# Editing an antibody Fv against a GntR family regulator

The target was a DNA-binding GntR family transcriptional regulator from Micromonosporaceae.

Target sequence: MSPYSSIYERIADEMAARIASGEFAPGAKLPTRAELCAEYEVSDFVADRVFLTLKLRGLTETVPGRGVYVKKV

Starting Fv, with its heavy (H:) and light (L:) chains each numbered sequentially: VH: QVQLVQSGAEVKKPGASVKVSCKASGYTFTSYLMNWMRQAPGQGLEWMGWINPKDRQITYADKFQGRVTFTLDTSISTAYMELSRLRSDDTAVYYCARGTPGAYSGILAYWGQGTLVTVSS VL: DVVMTQSPLSLPVTLGQPASISCRSSQSLALLPGLIVLHWYLQKPGQSPQLLIYLNSYRASGVPDRFSGSGSGTDFTLKISRVEAEDVGVYYCMQSFQQPHTFGQGTKLEIK

Here is the predicted structure of the unmutated complex.
């Protein structure tokens, strides 16, 4: 998987780049788990690992019942 | 197959406007930002900005603010770029571009064929 | 604006030999350690640009493994391990770390 990063790490990197490019502003809602699965053609498990990775990197916060959001800085 | 097909070449006089179309197929149009770039003859690439078809939010690069307008017709999966008050130095090939699956703006995997706009008196 | 400076601007190469193209940014493009928001494109003669490398290290779909990206901070390199005739064209680096997104001025690769 290195240099072929795990699929969830690659997707997390791509999502981080979308945040940095201004696609998702601070406080904006990210795609839902279902949307992420559909777009990247991955399982719920992979999508959950993507969101966990973004959270552990300090880029996002999870609001239970509402979704995943870009952290306000 | 993701495909972006742009409108044909245009010849304009200084002071006129031009509207370039970019028809998308092979993907969900509203799920990806549409970027616009240009390339003057013999020169490099210049980013003009993007439009988000989902919510119609727009960013224009400062250089083009006030002269460029991005619009959409989602019923035919088409994006438009209109540049007004044309000058001779607006002569360029204009491109639309979209990201890869799961990669949005900035990672531009799919480009239109380009539209030459010539501005001459 | 982030200024992207490429060198060389013209790169004649013998078929089968390696090539290296440099790109320098006016500020760091690292979002996180090891996560660099820099991309490489190739524009073949008469064609639209095509994505080669994104986020400094990932090859785009269909791009041969003889292409690789490396670098950190403000200094980045695209390498071609063995140049083939189909590699002729103009190579651009591009940052999308900060708006406006900006390109380098291009490096024209030619077979000598």
């Amino acid at each position: 998987m290195s240099p072929y990063s795990s699929i969830y790490e690659r997707i997390a990197d791509e999502m981080a780049a979308r945040i940095a490019s201004g696609e998702f502003a601070p406080g904006a809602k990210l795609p839902t788990r279902a949307e992420l699965c559909a777009e990247y053609e991955v399982s719920d498990f992979v999508a959950d690992r993507v969101f966990l990775t973004l959270k552990l990197r300090g880029l996002t916060e999870t609001v239970p019942g509402r979704g995943v959001y870009v952290k306000k800085v | 197959q993701v495909q972006l097909v742009q409108s044909g070449a245009e010849v304009k006089k200084p002071g006129a406007s031009v509207k370039v179309s970019c028809k998308a197929s092979g993907y969900t149009f509203t799920s990806y930002l549409m970027n616009w770039m240009r390339q003057a003859p013999g020169q490099g690439l210049e980013w003009m900005g993007w439009i988000n078809p989902k919510d119609r939010q727009i960013t224009y690069a400062d250089k083009f603010q006030g002269r460029v307008t991005f619009t959409l017709d989602t019923s035919i999966s088409t994006a438009y770029m209109e540049l007004s008050r044309l000058r001779s130095d607006d002569t360029a090939v204009y491109y639309c571009a979209r990201g890869t699956p799961g990669a949005y703006s900035g990672i531009l995997a799919y480009w239109g064929q380009g539209t030459l706009v010539t501005v001459s008196s | 604006d982030v200024v992207m400076t490429q060198s060389p601007l013209s790169l004649p190469v013998t078929l089968g030999q390696p090539a290296s193209i440099s790109c320098r940014s006016s500020q760091s493009l690292a979002l996180l350690p090891g996560l660099i928001v820099l991309h490489w494109y190739l524009q073949k003669p008469g064609q639209s640009p095509q994505l080669l490398i994104y986020l400094n290290s990932y090859r785009a779909s269909g791009v041969p493994d003889r292409f690789s990206g490396s670098g950190s901070g403000t200094d980045f390199t695209l390498k071609i391990s063995r140049v083939e005739a189909e590699d002729v064209g103009v190579y651009y680096c591009m940052q999308s770390f900060q708006q406006p997104h900006t390109f380098g001025q291009g490096t024209k690769l030619e077979i000598k």

Every structure and binding outcome described here was computed, and none was measured.

1. The H:W50S/L:S96L variant seemed, in the prediction, to bind less strongly than its parent, the starting Fv. H:W50 in CDR-H2 had rested against target S21 and G22, while L:S96 in CDR-L3 had grazed target A20 and S21. The variant could not be placed reliably on the target. Losing the broad indole ring or crowding in a leucine could have been responsible, and neither edit was kept.

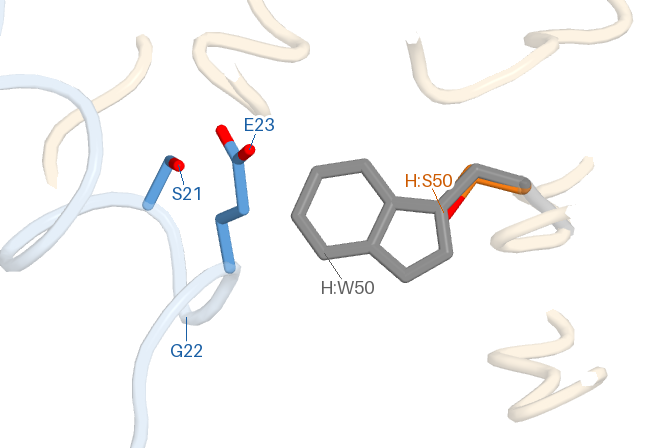
H:W50S near target S21, G22 and E23, with the variant laid onto the parent's pose, the old side chain gray, the new one orange and target residues blue. Here and below, any dashes link polar atoms that lie close in one sampled model; the text counts only contacts that most of the models share.

2. Were the binder to take on L:F97I, the expected result would be essentially no change in binding. This CDR-L3 phenylalanine had only brushed target A20, and isoleucine made similarly light contact with target A20 and S21. The aromatic ring apparently offered little that another hydrophobic side chain could not. The starting Fv remained the parent.

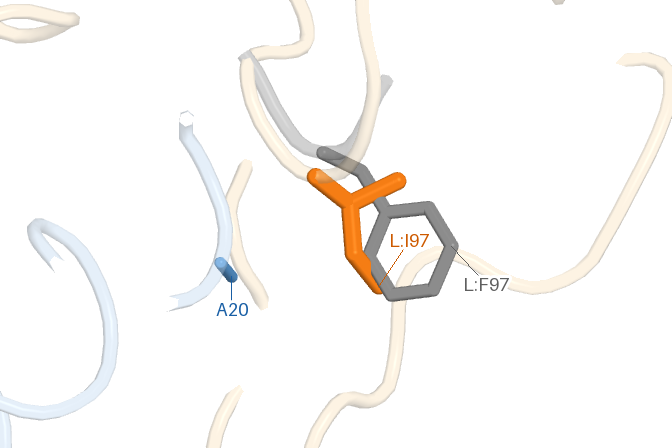
L:F97I beside target A20.

3. Next came H:Y32N/H:Y104L/H:A109G. Predicted verdict: a loss. In the parent, H:Y32 in CDR-H1 lay against target E39 and H:Y104 in CDR-H3 against target R18, while H:A109 had no lasting contact. The design removed two aromatic rings from the interface at once, but without a trustworthy pose the loss could not be traced to any one edit. All three were dropped.

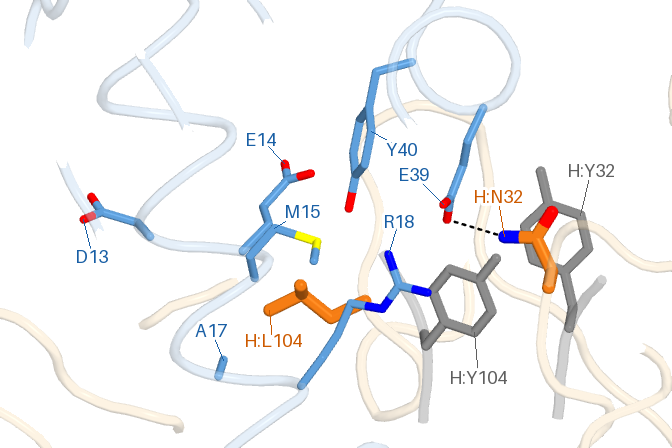
H:Y104L and H:Y32N with target D13, E14, M15, A17, R18, E39 and Y40.

4. When H:A103G/H:Y104A was introduced, the modelled complex was much tighter. Alanine at H:104 still packed against target R18, so that contact did not require a ring. Glycine at H:103 kept light contacts with target R18 and Y40 and added one with E23, and L:H101 in CDR-L3 now settled against target S21. A slimmer, more flexible CDR-H3 may have let the Fv seat better, although the two edits were not separated. This design became the parent.

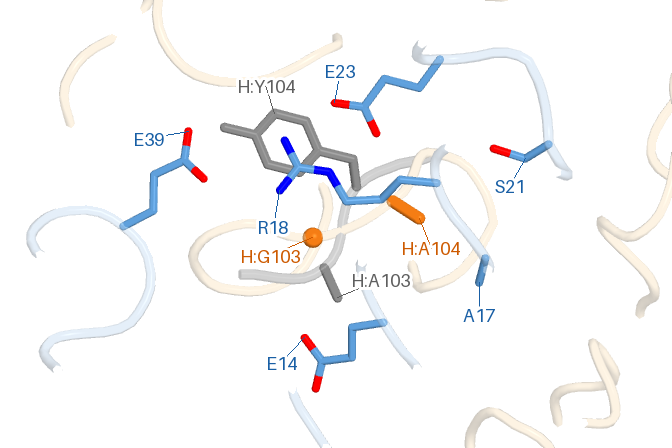
H:Y104A and H:A103G with target E14, A17, R18, S21, E23 and E39.

5. The H:S105T/L:Q99H variant appeared to bind far less strongly than the parent in the model. H:S105 in CDR-H3 had hydrogen-bonded to target S21, and L:Q99 in CDR-L3 to that residue's backbone. Threonine instead bonded to and packed against target E14, while histidine found no steady partner. The Fv shifted, gaining contacts with target E14, E39 and E41 but losing the packing of H:L33 and H:W50 on the target's G22–E23 loop. The bonds to target S21 had probably helped hold it in register. The edits were discarded.

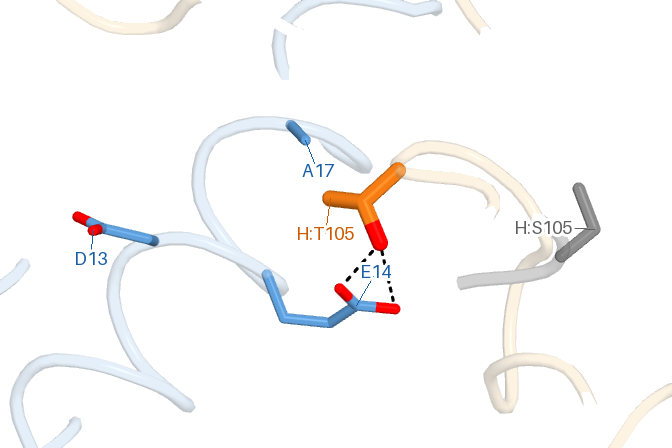
H:S105T with target D13, E14 and A17, the parent laid onto the new pose.

6. Giving the binder H:Y32G/L:L31N/L:V37I resulted in a predicted loss of binding. In CDR-L1, L:L31 had covered target A16 and A20, which asparagine only skimmed, whereas isoleucine at L:37 pressed more firmly on target A17. Glycine at H:32 gave up a faint contact with target E39. Elsewhere, H:S105 gained hydrogen bonds to target E23, but packing on target S21 and G22 diminished. A polar amide is a poor partner for alanine methyl groups, which may explain part of the loss. The parent stayed.

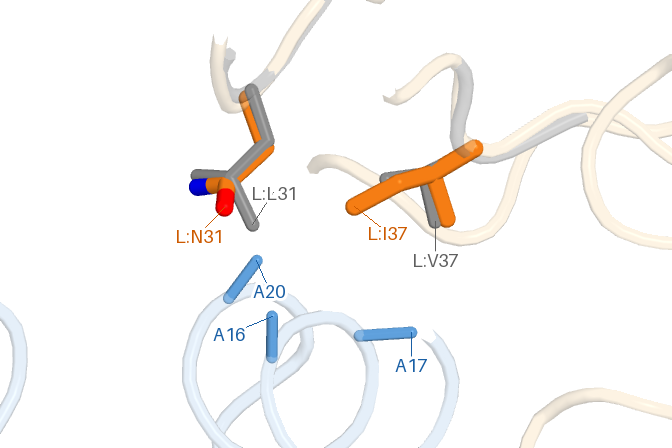
L:L31N and L:V37I with target A16, A17 and A20.

7. L:V37I was then assessed alone. Computed verdict: neutral. The extra methyl group again turned a glancing contact with target A17 into real packing, without a clear benefit. This suggested that the previous design's loss had involved H:Y32G, L:L31N or both. The parent was unchanged.

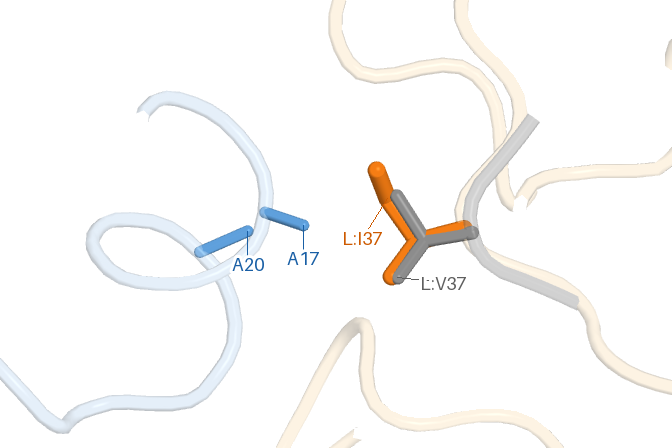
L:V37I beside target A17 and A20.

8. With H:T100H/H:G102Y/L:Y58K in place, the predicted complex was much weaker. L:Y58 in CDR-L2 had lain across target R10 and D13 and hydrogen-bonded to D13. Lysine replaced all this with a salt bridge to D13, and L:Y54 and L:L55 stopped packing on target E14. Tyrosine at H:102 added packing on target Y40 and kept the backbone hydrogen bond to it, but lost the one to target R18. H:100 stayed at the fringe of target E14. The new contacts apparently could not repay those lost, and the design was set aside.

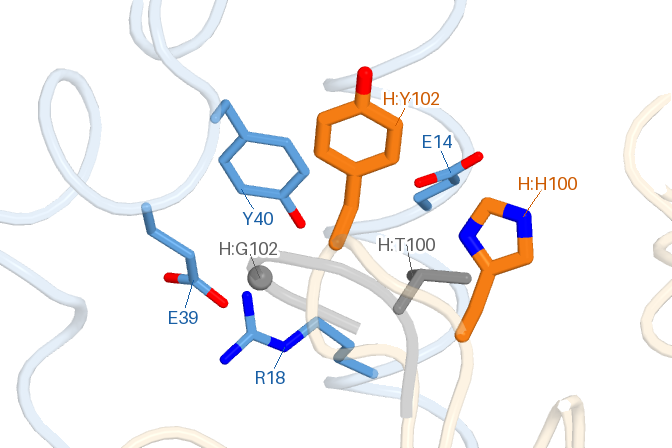
H:G102Y and H:T100H with target E14, R18, E39 and Y40.

9. The H:W50L/H:T100S/L:F97N variant seemed, by computation, to bind far less strongly than the parent. The tryptophan had covered target G22 and E23, but leucine made no stable contact, and the salt bridge from H:K54 to target E35 also disappeared. The other two positions had only marginal contacts before and after. Because a flat indole suits the exposed backbone around a glycine, H:W50L was the likeliest cause, though it was not tested alone. None of the edits was kept.

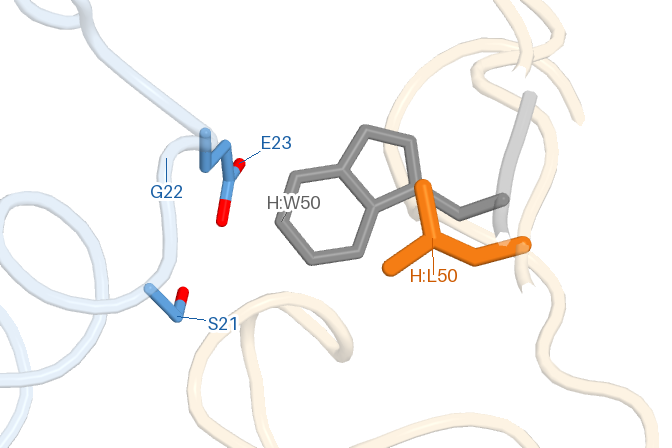
H:W50L with target S21, G22 and E23.

10. Were the binder to adopt L:L31W/L:L35W/L:V37L, a large loss of binding would be expected. These CDR-L1 residues had faced one target helix, with L:L31 on A16 and A20, L:L35 on D13, and L:V37 just reaching A17. No dependable pose emerged for the variant. Alanines let a partner approach a helix closely, so there may have been no room for two tryptophans. The parent was retained.

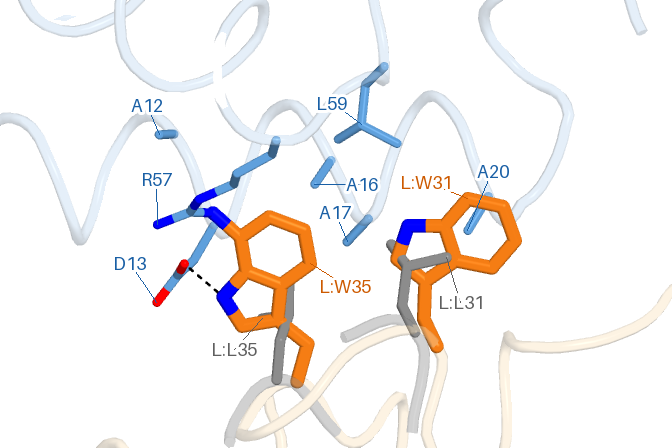
L:L35W and L:L31W with target A12, D13, A16, A17, A20, R57 and L59.

11. The next edit was L:L32V. Predicted verdict: a gain. This CDR-L1 position packed against target R57 both before and after, so the contacts did not explain the improvement. Valine is shorter and has fewer conformations to give up on binding, which may have made the same contact cheaper. The edit was carried into the new parent.

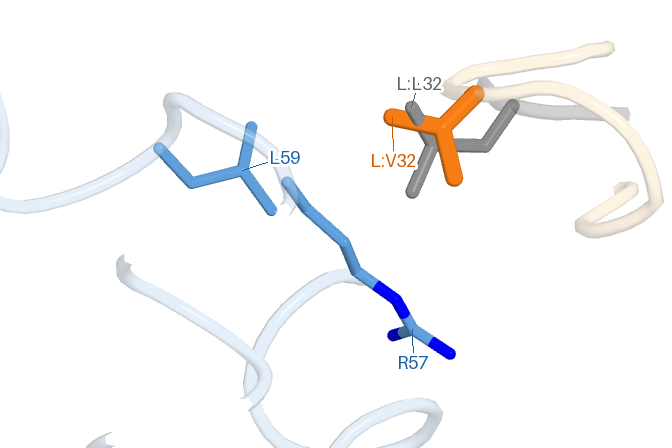
L:L32V beside target R57 and L59.

12. When H:G102V/L:H101D was introduced, the computed complex was much weaker. L:H101 had packed against target S21 and hydrogen-bonded to its backbone, and aspartate did neither. Valine at H:102 kept the backbone bond to target R18 but lost the one to Y40. H:W50 and H:A104 also lost packing. Aspartate may have been too short or too charged for its site, and valine may have strained a turn suited to glycine. Both edits were dropped.

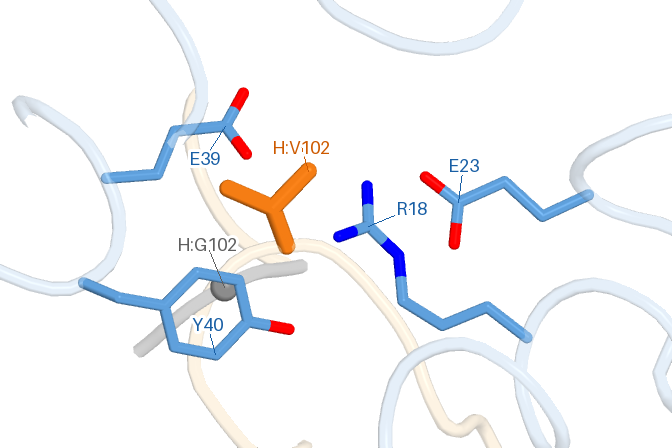
H:G102V with target R18, E23, E39 and Y40.

13. The H:G103P variant appeared, in the model, to bind less strongly than the parent. Glycine had only grazed target R18 and E23, whereas proline packed against target R18, E39 and Y40 and made a backbone hydrogen bond to R18. However, neighboring H:G102 lost its own backbone bond to that arginine. Proline's rigid ring may have forced a loop shape that cost more than the added packing returned. The parent kept its glycine.

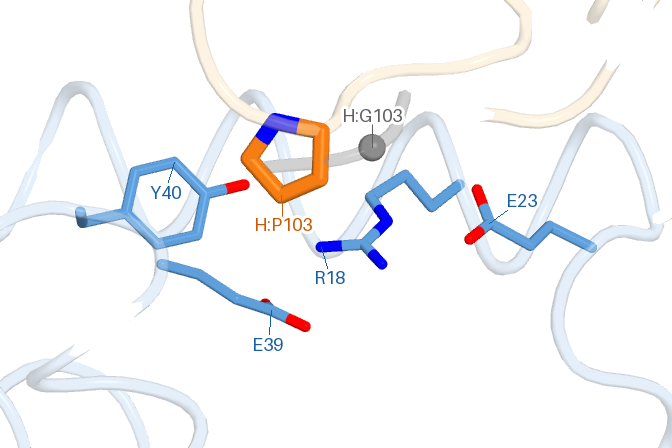
H:G103P with target R18, E23, E39 and Y40.

14. Taking on L:V32L/L:I36N/L:Q99S brought a predicted loss of binding. The first edit undid the favorable change of design 11, though leucine still met target R57, and L:36 had no steady contact in either form. Serine at L:99, probably too short, lost glutamine's hydrogen bond to the target S21 backbone. L:H101 lost its bond there too, and H:W50 came away from target S21 and G22. Both the reversion and the looser hold around S21 could have contributed. The parent stood.

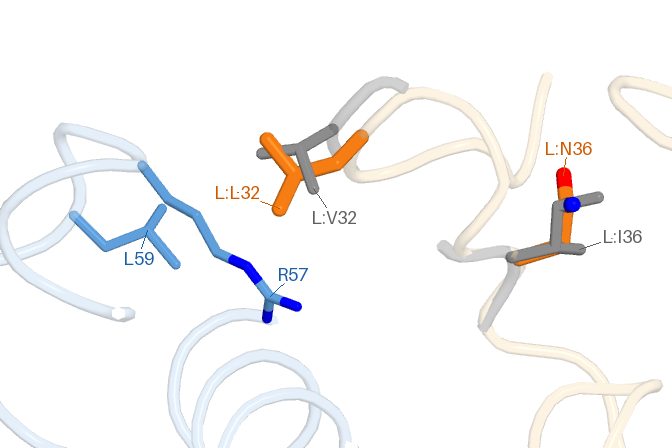
L:V32L and L:I36N with target R57 and L59.

15. H:A109G/L:A30Q/L:V37I was assessed next. Modelled verdict: a gain. Isoleucine again packed against target A17, while H:109 in CDR-H3 and L:30 in CDR-L1 made no lasting target contact before or after. Since L:V37I alone had been neutral in an earlier parent, the contacts did not fully account for the gain, and indirect effects on loop shape were possible. All three edits passed into the new parent.

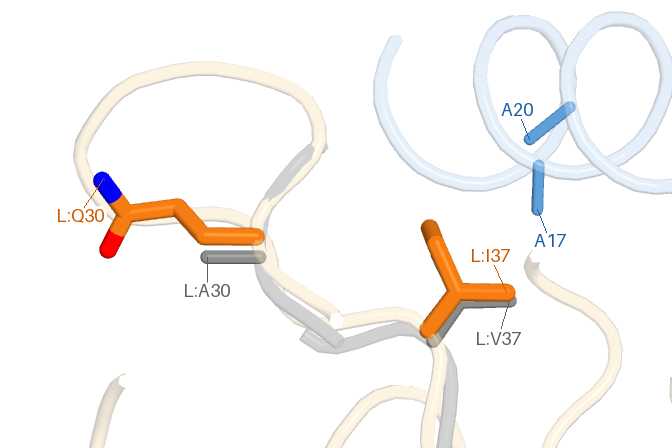
L:V37I and L:A30Q with target A17 and A20.

16. When H:P101L/H:A104S was introduced into CDR-H3, the predicted complex was about as tight as before. Leucine kept proline's slight contact with target E14 and brushed Y40 as well, while serine met target R18 more loosely than alanine had. A backbone hydrogen bond from H:S105 to target E23 was lost, as was the packing of L:L55 on target E14. These changes were apparently minor or offsetting, and the edits were not adopted.

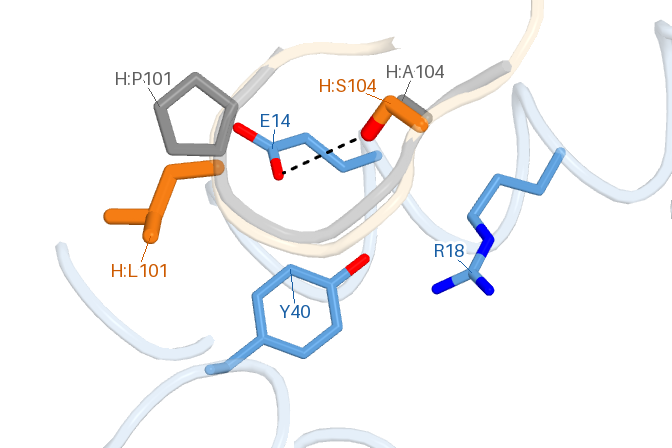
H:A104S and H:P101L with target E14, R18 and Y40.

17. The L:H101F variant seemed, in the prediction, to bind about as strongly as the parent. Phenylalanine preserved the packing on target S21 but could not make histidine's hydrogen bond, and a backbone-to-backbone bond between L:S96 and target S21 also went. Together with design 12, this hinted that a ring at L:101 mattered more than its hydrogen bond. The parent was kept.

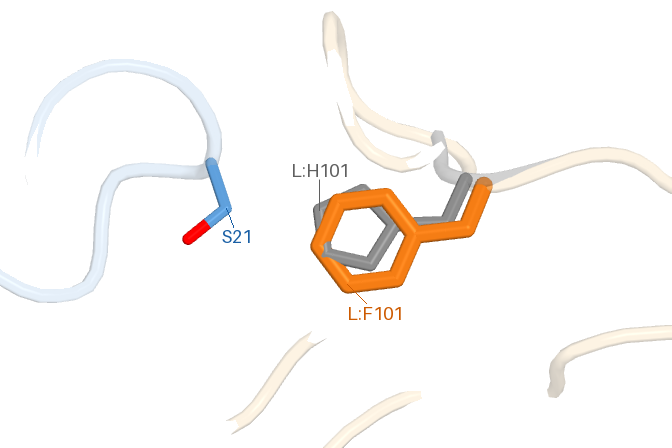
L:H101F beside target S21.

The best overall was design 15, which carried H:A103G/H:Y104A/H:A109G and L:A30Q/L:L32V/L:V37I. It was predicted to bind far better than the starting Fv, with a confidently modelled interface.

Final sequence: VH: QVQLVQSGAEVKKPGASVKVSCKASGYTFTSYLMNWMRQAPGQGLEWMGWINPKDRQITYADKFQGRVTFTLDTSISTAYMELSRLRSDDTAVYYCARGTPGGASGILGYWGQGTLVTVSS VL: DVVMTQSPLSLPVTLGQPASISCRSSQSLQLVPGLIILHWYLQKPGQSPQLLIYLNSYRASGVPDRFSGSGSGTDFTLKISRVEAEDVGVYYCMQSFQQPHTFGQGTKLEIK

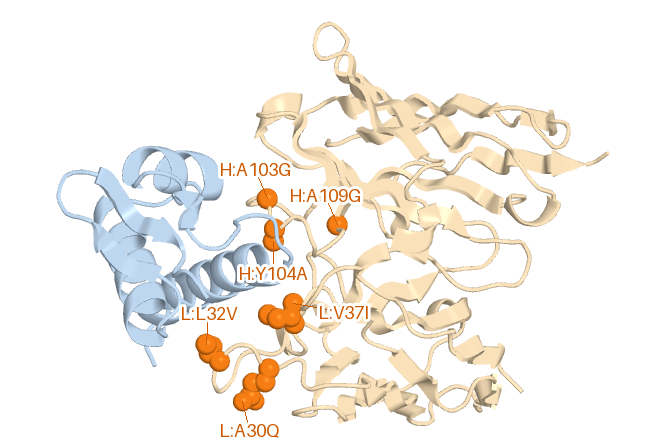
The whole final complex, with the target pale blue, the binder pale orange and side chains that differ from the start as orange spheres.

Against target S21, G22 and E23, the predictions favored a broad aromatic at H:50, supported by packing from H:L33, and hydrogen bonds from serine at H:105 and glutamine at L:99. Either histidine or phenylalanine served at L:101. Near target R18 and Y40, they favored a compact CDR-H3 that bonded through its backbone, with glycines at H:102 and H:103 and a small residue at H:104.

Along the target helix from R10 to A20, the favored designs used medium-sized aliphatic side chains at L:31, L:35, L:37 and L:55, with L:Y54 and L:Y58 both packing and hydrogen-bonding at target E14 and D13, respectively. Beside target R57, valine was preferred to leucine at L:32.

The predictions argued against proline at H:103. They also disfavored designs that shrank H:W50, replaced L:Q99 or H:G102, put lysine at L:58, or brought tryptophans or a polar L:31 into CDR-L1, although those edits were only seen alongside others. Added contact alone did not ensure better predicted binding, and two of the gains came entirely from making side chains smaller.